# Mutating a minibinder against dihydrofolate reductase

The target is dihydrofolate reductase from Candidatus Paceibacterota.

Target sequence: MHVFLIAAISADGFLGQDETHNSMEWTSEEDSQWFWQRTEQAGAIVMGRKTFGATRRPYTPLPKRKNYVLTSDPVPWQVKSEYPLSRLEYTNLSPKELVKFAEKESTELGFSELAVCGGSSVYSQFLLADLLDTLYLTRENNVKLGEGIPLFAAISLAEALKKYQLIQETALNDHGTVMQEWGRKK

Starting binder: MTIYEKAGSFGSFSETFSYLRQFSKEELEELMDQAEEHGDEDGAATVYFIIMKVYGENGQAKRKLQQ

Predicted structure:
């Protein structure tokens, strides 16, 4: 199963000014369209509970894909959920355990990829577990946040990228939004 | 076709987004209510995502910050 990171970062390297800063507030429309379409193509996503709850309609799964939500205490959240497990599943599995679990589900639910959608803690856990086959990084080159939450908590992006090579780079608009695909070095 | 029916007729999210972004926040909120009335939770979530992206919590403020 193909496991990938998808993220947007500001020109100065941040996901947001703090843990509650909704990335949709400062990212381009083209990045949001790219994110939606690429994660829909994947058929499954994983994110942290804080990221999942950061929208005006909190705790609503993105349509047409299985949503895994990482939390240390999944039972109270799952009990409140109006959605079947095929759409929304809270879990305390480690990243490695979740990838194995998702691989078993992928045949039955009809997906072949898992999109890691953040936040910084979840991105960091998957990177450190060496589970990321591809990194899709949207660079918002005309947006500086000044301060905030880095993409990875314990390691710089430059250090993380030493294990990857740039495969392609695509301008998503005329206003400085660039999507990068990074693959594992062979 | 109604706005609701046409919004559901596109083959991609980008096409749906391009169509729906032309409407006011109030029109999109009404569209979201229509989706809910039909039991179309995925449609409601899709419209909500577009509202948040185009208008945000405070409408148009986010567009200025990207300049």
């Amino acid at each position: 199963m193909h496991v990938f990171l998808i993220a947007a970062i500001s020109a100065d390297g941040f996901l947001g000014q703090d843990e509650t800063h909704n990335s949709m507030e400062w990212t381009s429309e083209e990045d949001s369209q790219w994110f939606w379409q690429r994660t829909e193509q994947a058929g499954a996503i994983v994110m942290g509970r804080k990221t999942f709850g950061a929208t005006r309609r909190p705790y609503t799964p993105l349509p047409k894909r299985k949503n895994y939500v990482l939390t240390s205490d999944p039972v109270p959240w799952q009990v409140k959920s109006e959605y079947p497990l095929s759409r929304l599943e809270y879990t305390n599995l480690s990243p490695k355990e979740l990838v194995k679990f998702a691989e078993k589900e992928s045949t039955e639910l009809g997906f072949s990829e898992l999109a890691v959608c953040g936040g910084s803690s979840v991105y960091s856990q998957f990177l450190l577990a060496d589970l990321l086959d591809t990194l899709y990084l949207t660079r918002e080159n005309n947006v500086k946040l000044g301060e905030g939450i880095p993409l990875f908590a314990a390691i710089s992006l430059a250090e993380a990228l030493k294990k990857y090579q740039l495969i392609q780079e695509t301008a998503l608009n005329d206003h400085g939004t660039v999507m990068q695909e990074w693959g594992r070095k062979k | 076709m109604t706005i609701y029916e046409k919004a559901g007729s596109f083959g991609s999210f980008s096409e749906t987004f391009s169509y729906l972004r032309q409407f006011s926040k109030e029109e999109l909120e009404e569209l979201m209510d229509q989706a809910e009335e039909h039991g179309d939770e995925d449609g409601a979530a899709t419209v909500y995502f577009i509202i948040m992206k185009v208008y945000g919590e405070n409408g148009q403020a986010k567009r200025k910050l990207q300049q």

All structures and binding outcomes here are computed predictions, not laboratory measurements.

1. What happens on changing the binder's serine 14 to asparagine, alanine 45 to methionine, isoleucine 51 to arginine and valine 54 to leucine? Ser14 hydrogen-bonds to target Gln33 and Gln37, Ala45 rests on target Pro63, Ile51 has no lasting contact, and Val54 grazes target Glu29. Prediction: The modelled interaction gets stronger, and this mutant becomes the baseline. The binder shifts, pairing its Glu41 with target Arg57. Asn14 still bonds to target Gln37, Arg51 approaches the like-charged target Arg56, and Met45 reaches target Arg57, Thr60 and Pro63. Methionine may fill this loop better, though its contribution is not isolated.

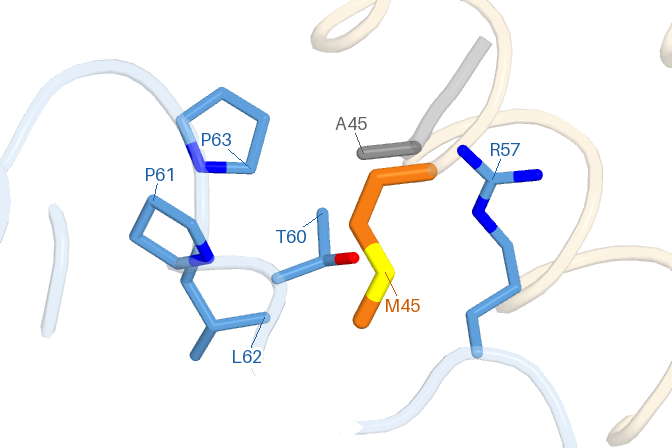
Alanine 45 to methionine beside target Arg57 and Thr60 through Pro63, with the old side chain gray, the new one orange and target residues blue. Here and below, any dashes link polar atoms that lie close in one sampled model; only those that persist from model to model count as bonds in the text.

2. How does the binder respond to arginine 21 to methionine, phenylalanine 49 to glutamine and arginine 51 to lysine? Arg21 forms a salt bridge with target Glu29, Phe49 nestles against target Met24, Ser32 and Trp36, and Arg51 lies near target Arg56. Prediction: The set is predicted to be very damaging. The binder cannot be placed reliably, plausibly because a charge pair disappears while a polar amide faces a largely hydrophobic patch.

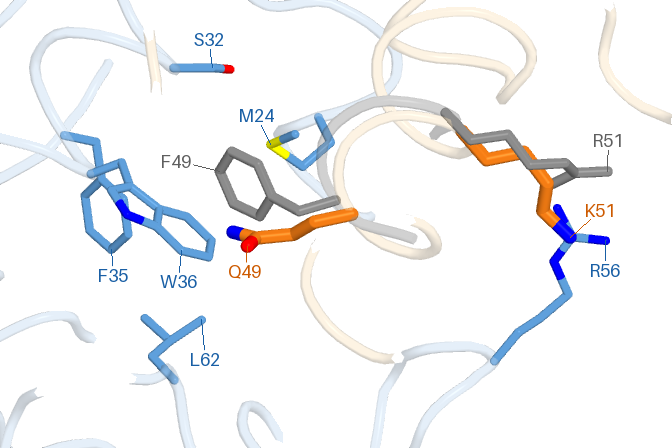
Phenylalanine 49 to glutamine and arginine 51 to lysine, laid onto the baseline pose near target Met24, Trp36 and Arg56.

3. What about glutamate 27 to glutamine, glutamate 36 to aspartate and histidine 38 to lysine, all in binder helix 3? Only Glu36 has a steady partner, a salt bridge to target Arg57. Prediction: These mutations are predicted to be advantageous and join the baseline. Asp36 keeps the bridge, while Gln27 and Lys38 make no lasting contact. Binder Glu41 gains a hydrogen bond to target Tyr83, and binder Arg51 is no longer near target Arg56, so the benefit may be indirect.

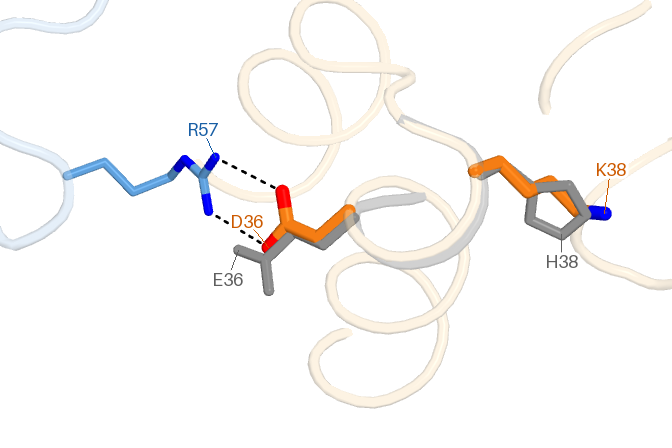
Glutamate 36 to aspartate and histidine 38 to lysine, with target Arg57.

4. What follows from asparagine 14 to glutamate, arginine 21 to asparagine and leucine 54 to histidine? Asn14 meets target Gln33 and Gln37, while Arg21 pairs with target Glu29 and Leu54 brushes it. Prediction: The modelled interaction gets much weaker, with no dependable arrangement. Removing a positive partner and adding a negative charge probably suits this acid-bearing target helix poorly.

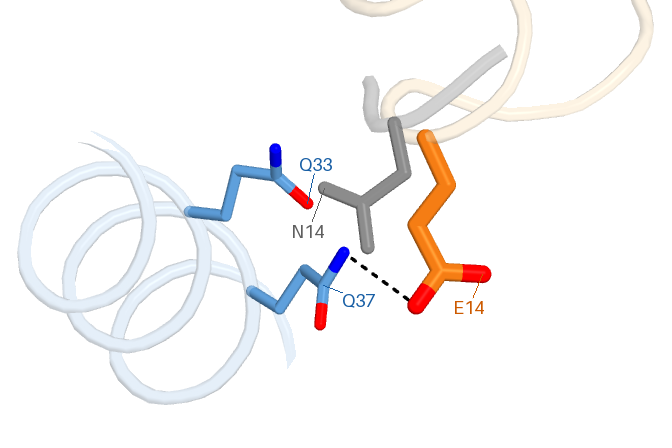
Asparagine 14 to glutamate, with target Gln33 and Gln37.

5. How do phenylalanine 13 to arginine, methionine 45 to alanine and tyrosine 48 to phenylalanine fare? Phe13 lies against target Gln33 and Trp36, and Met45 against target Arg57, Thr60, Leu62 and Pro63. Tyr48 covers target Thr55 through Arg57, hydrogen-bonding to the backbone of target Arg56. Prediction: Together they are predicted to be severely damaging. The binder's placement becomes uncertain, perhaps because it gives up nonpolar packing on both helix and loop, along with the tyrosine hydroxyl.

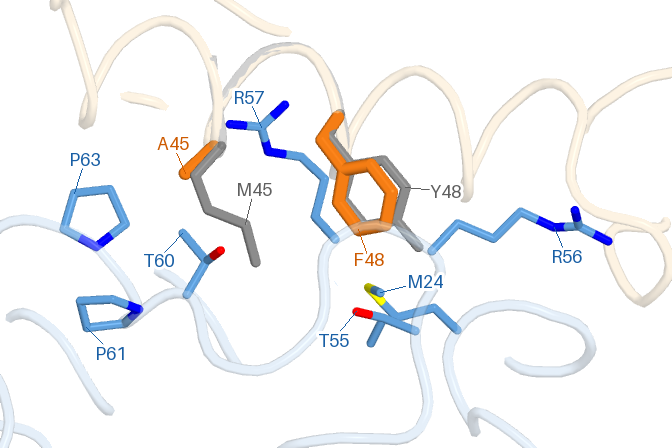
Methionine 45 to alanine and tyrosine 48 to phenylalanine, laid onto the baseline pose near target Arg56, Arg57 and Pro63.

6. What is the effect of phenylalanine 13 to methionine with aspartate 42 to glutamate? Phe13 contacts target Gln33 and Trp36, and Asp42 touches target Pro63 while pairing with target Arg87. Prediction: A far weaker modelled interaction results. Met13 keeps the same neighbors, but Glu42 now pairs with target Lys64, touches target Trp36 and approaches target Glu40. Repulsion between the acids or loss of the aromatic ring could be responsible.

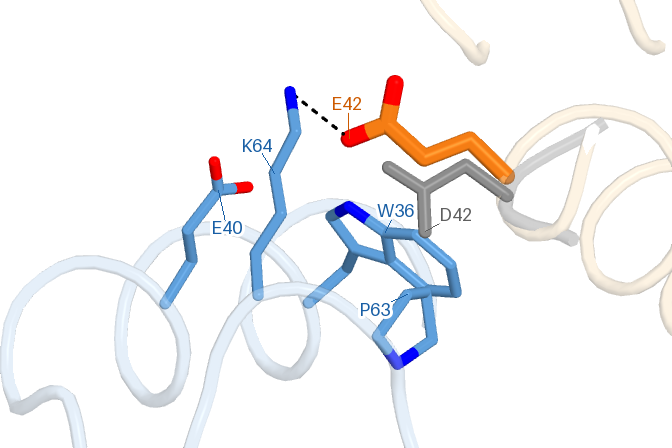
Aspartate 42 to glutamate near target Trp36, Glu40, Pro63 and Lys64, with the old binder laid onto the new pose.

7. What comes of arginine 21 to glutamine, aspartate 36 to alanine, glutamate 41 to lysine and glutamate 57 to glutamine? Salt bridges link Arg21 to target Glu29, Asp36 and Glu41 to target Arg57, and the binder's loop residue Glu57 to target Arg56. Prediction: The modelled interaction weakens sharply, and no trustworthy complex emerges. Lost charge complementarity is a likely cause, since none of the replacements can form the original bridge.

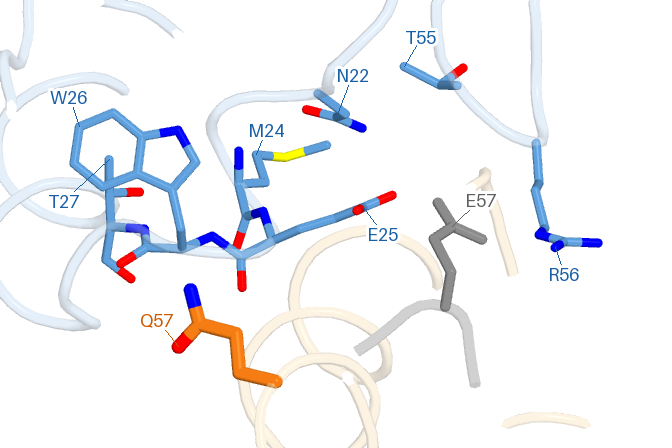
Glutamate 57 to glutamine, laid onto the baseline pose near target Asn22, Glu25 and Arg56.

8. Where do tyrosine 48 to phenylalanine and lysine 53 to alanine lead? Tyr48 bonds to the backbone of target Arg56. Lys53, also on helix 4, hydrogen-bonds to the backbone of target Met24, Thr27 and Ser28 and the side chains of target Thr27 and Ser32. Prediction: The pair is predicted to be highly damaging and leaves the binding geometry unresolved. Both mutations remove hydrogen-bonding groups, suggesting that at least one of these polar attachments matters.

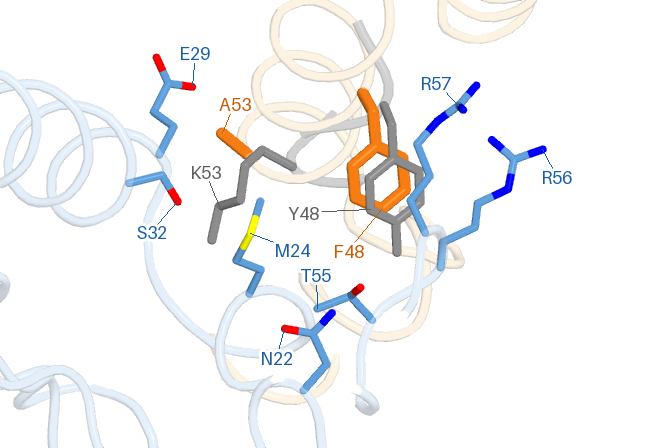
Lysine 53 to alanine and tyrosine 48 to phenylalanine, with target Met24, Ser32 and Arg56.

9. What if the mutations are phenylalanine 17 to leucine, methionine 45 to serine, threonine 46 to valine and lysine 53 to arginine? Phe17 rests on target Glu29 and Gln33, Met45 on the loop around target Leu62, and Thr46 on target Trp36, while Lys53 bonds around target Thr27. Prediction: The modelled interaction is much weaker, without a reliable orientation. Smaller side chains at 17 and 45 may leave gaps, and arginine's broad tip may not fit where lysine's compact one does.

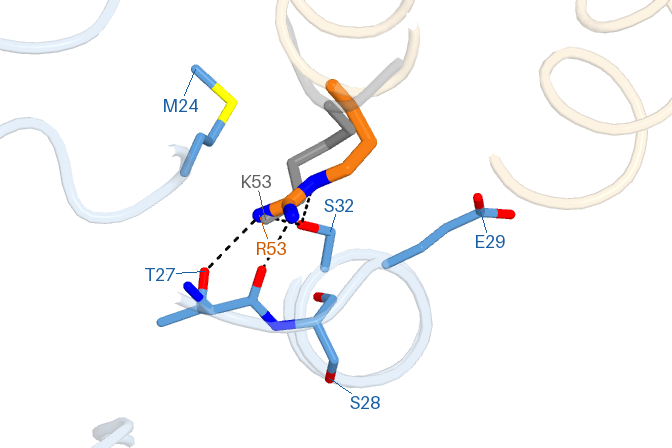
Lysine 53 to arginine, with target Met24, Thr27, Ser28, Glu29 and Ser32.

10. How does a mutant with arginine 21 to glycine, aspartate 42 to tryptophan and methionine 45 to leucine compare? Arg21 pairs with target Glu29 and Asp42 with target Arg87, and both Asp42 and Met45 touch target Pro63. Prediction: This combination is predicted to be very damaging, and the binder's position is unclear. Lost salt bridges may contribute, as may glycine loosening helix 2 or tryptophan crowding the target loop.

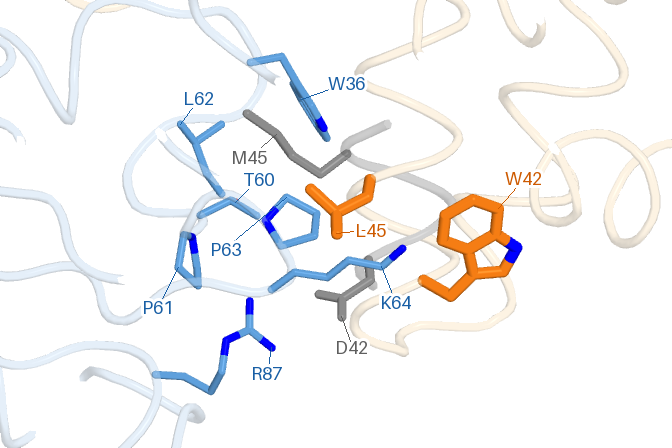
Methionine 45 to leucine and aspartate 42 to tryptophan, laid onto the baseline pose near target Trp36, Pro63 and Arg87.

11. What do asparagine 14 to glutamine, aspartate 42 to isoleucine, glutamate 57 to aspartate and glutamine 66 to lysine do? Asn14 meets target Gln33 and Gln37, Asp42 pairs with target Arg87, Glu57 pairs with target Arg56, and Gln66 lacks a steady partner. Prediction: They greatly weaken the modelled interaction. Gln14 still bonds to target Gln37, Asp57 keeps its bridge, and Lys66 skims target Val143. Ile42 touches target Pro63, while binder Glu41 switches from target Arg57 to Arg87. Losing the aspartate at 42 may be costly, as mutants 6 and 10 also suggest.

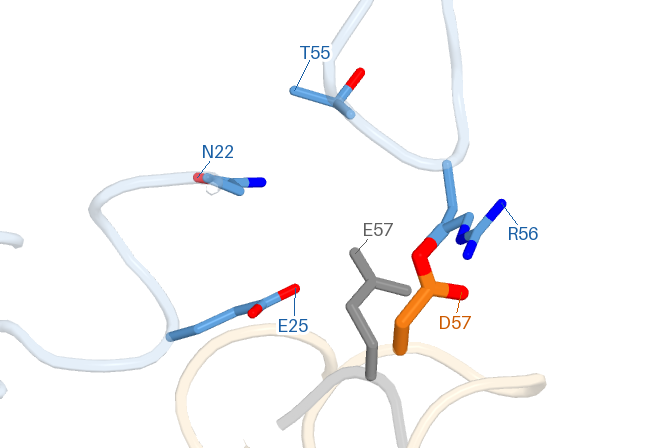
Glutamate 57 to aspartate, with target Asn22, Glu25, Thr55 and Arg56.

12. What results from phenylalanine 17 to tyrosine, arginine 21 to asparagine and methionine 52 to lysine? Phe17 contacts target Glu29 and Gln33, Arg21 pairs with that glutamate, and Met52 leans on target Met24 and Glu25. Prediction: The mutations are predicted to be severely damaging, with no convincing placement. The missing salt bridge is again a suspect, alongside a new charge beside the nonpolar target Met24.

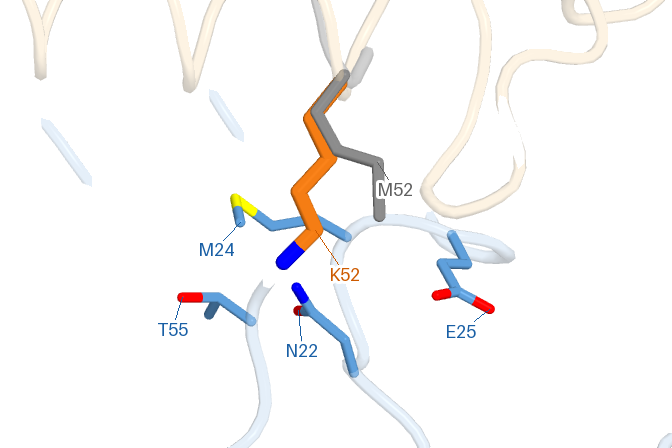
Methionine 52 to lysine, laid onto the baseline pose near target Asn22, Met24, Glu25 and Thr55.

13. How about asparagine 14 to tryptophan, phenylalanine 17 to tyrosine and tyrosine 48 to arginine? Asn14 and Phe17 face the target helix around Gln33, and Tyr48 lies along target Thr55 through Arg57. Prediction: The modelled interaction becomes far weaker. Trp14 and Tyr17 keep their predecessors' partners. Arg48 bonds to the backbone of target Thr55 and touches target Arg57, which loses binder Glu41 and Met45. A positive side chain may suit this arginine-bearing loop poorly.

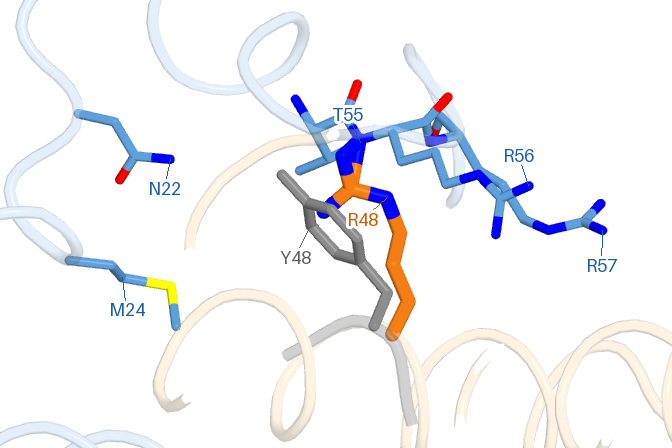
Tyrosine 48 to arginine, with target Thr55, Arg56 and Arg57.

14. What happens with phenylalanine 13 to asparagine, lysine 53 to arginine and glutamate 57 to lysine? Phe13 touches target Gln33 and Trp36, Lys53 bonds around target Thr27, and Glu57 pairs with target Arg56 near target Glu25. Prediction: This set is predicted to be highly damaging, and no definite binding mode appears. The lost ring, the bulkier tip at 53 and the charge reversal beside target Arg56 could each contribute.

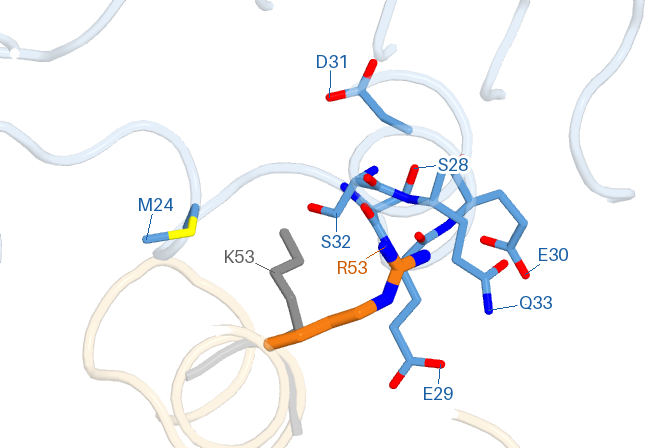
Lysine 53 to arginine, laid onto the baseline pose near target Met24, Ser28, Glu29 and Ser32.

15. How do lysine 25 to phenylalanine and methionine 32 to isoleucine, both in binder helix 3, play out? Lys25 has no persistent contact, and Met32 only grazes target Arg57. Prediction: The modelled interaction gets stronger, making this the baseline. Phe25 brushes target Arg56 and Ile32 brushes target Arg57, too lightly to explain the gain. Elsewhere, binder Glu57 gains a backbone hydrogen bond to target Arg56 and is no longer near target Glu25, which may help. However, binder Arg51 again approaches target Arg56, and binder Glu41 loses its bonds to target Arg57 and Tyr83.

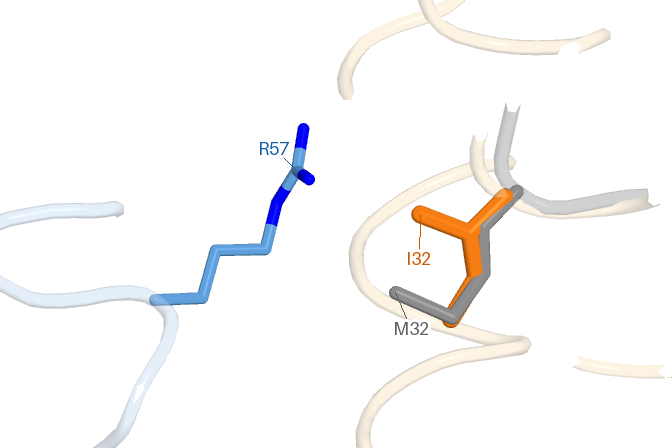
Methionine 32 to isoleucine, with target Arg57.

16. What about serine 9 to threonine and glutamate 41 to proline? Ser9, in helix 1, has no steady partner, while Glu41 rests on target Tyr83 near the like-charged target Glu82. Prediction: The pair is predicted to be tolerated, with little change, so the baseline stays. Thr9 makes no lasting contact and Pro41 still meets target Tyr83, suggesting that the charge at 41 is dispensable in this baseline.

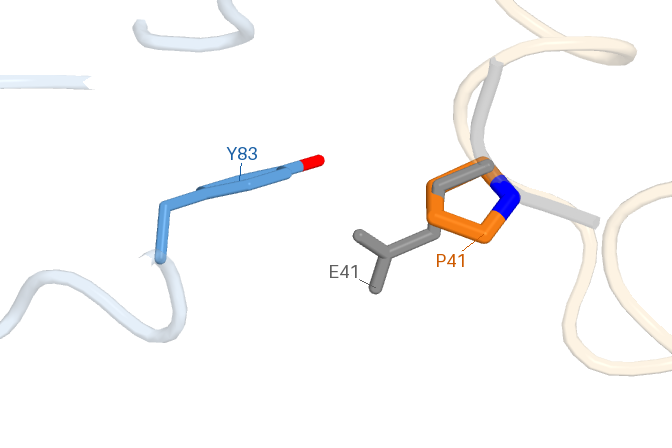
Glutamate 41 to proline, with target Tyr83.

The best design is mutant 15, which also carries the mutations of mutants 1 and 3. Its interface is predicted with confidence, and its modelled interaction is far stronger than the starting binder's.

Final binder: MTIYEKAGSFGSFNETFSYLRQFSFEQLEELIDQADEKGDEDGAMTVYFIRMKLYGENGQAKRKLQQ

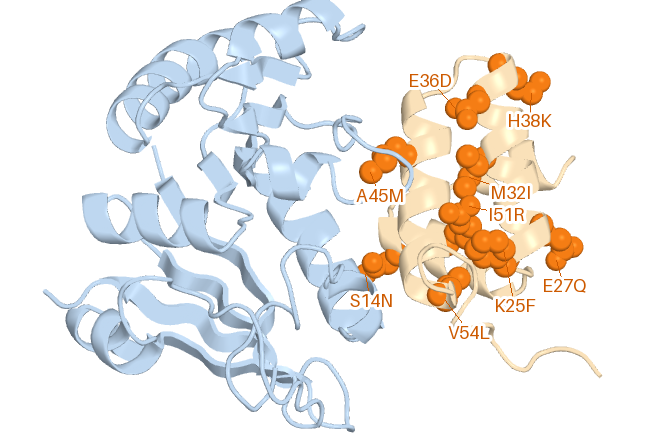
The final complex, with the target pale blue, the binder pale orange and side chains that differ from the start as orange spheres.

Against this target, the predictions favor a binder with aromatic and nonpolar packing from helices 2 and 4. Phe13 and Phe49 meet target Trp36, Phe17 lies along target Glu29 and Gln33, Met52 covers target Met24, and a long, flexible Met45 fits the loop around target Leu62. They also favor hydrogen-bonding side chains: Lys53 around target Thr27, Tyr48 at the backbone of target Arg56, and Asn14 at target Gln37.

Around these, the favored binder charges complement the target: Arg21 faces target Glu29, Asp36 faces target Arg57, Asp42 faces target Arg87, and the binder's own Glu29 and Glu57 face target Arg56. The predictions argue against removing these charges, putting polar residues in place of Phe13 or Phe49, or shrinking Met45. Even conservative swaps at 42, 48 and 53 appear only in mutants with much weaker modelled interactions. Because every mutant combines several mutations, these preferences are inferred from patterns rather than established residue by residue.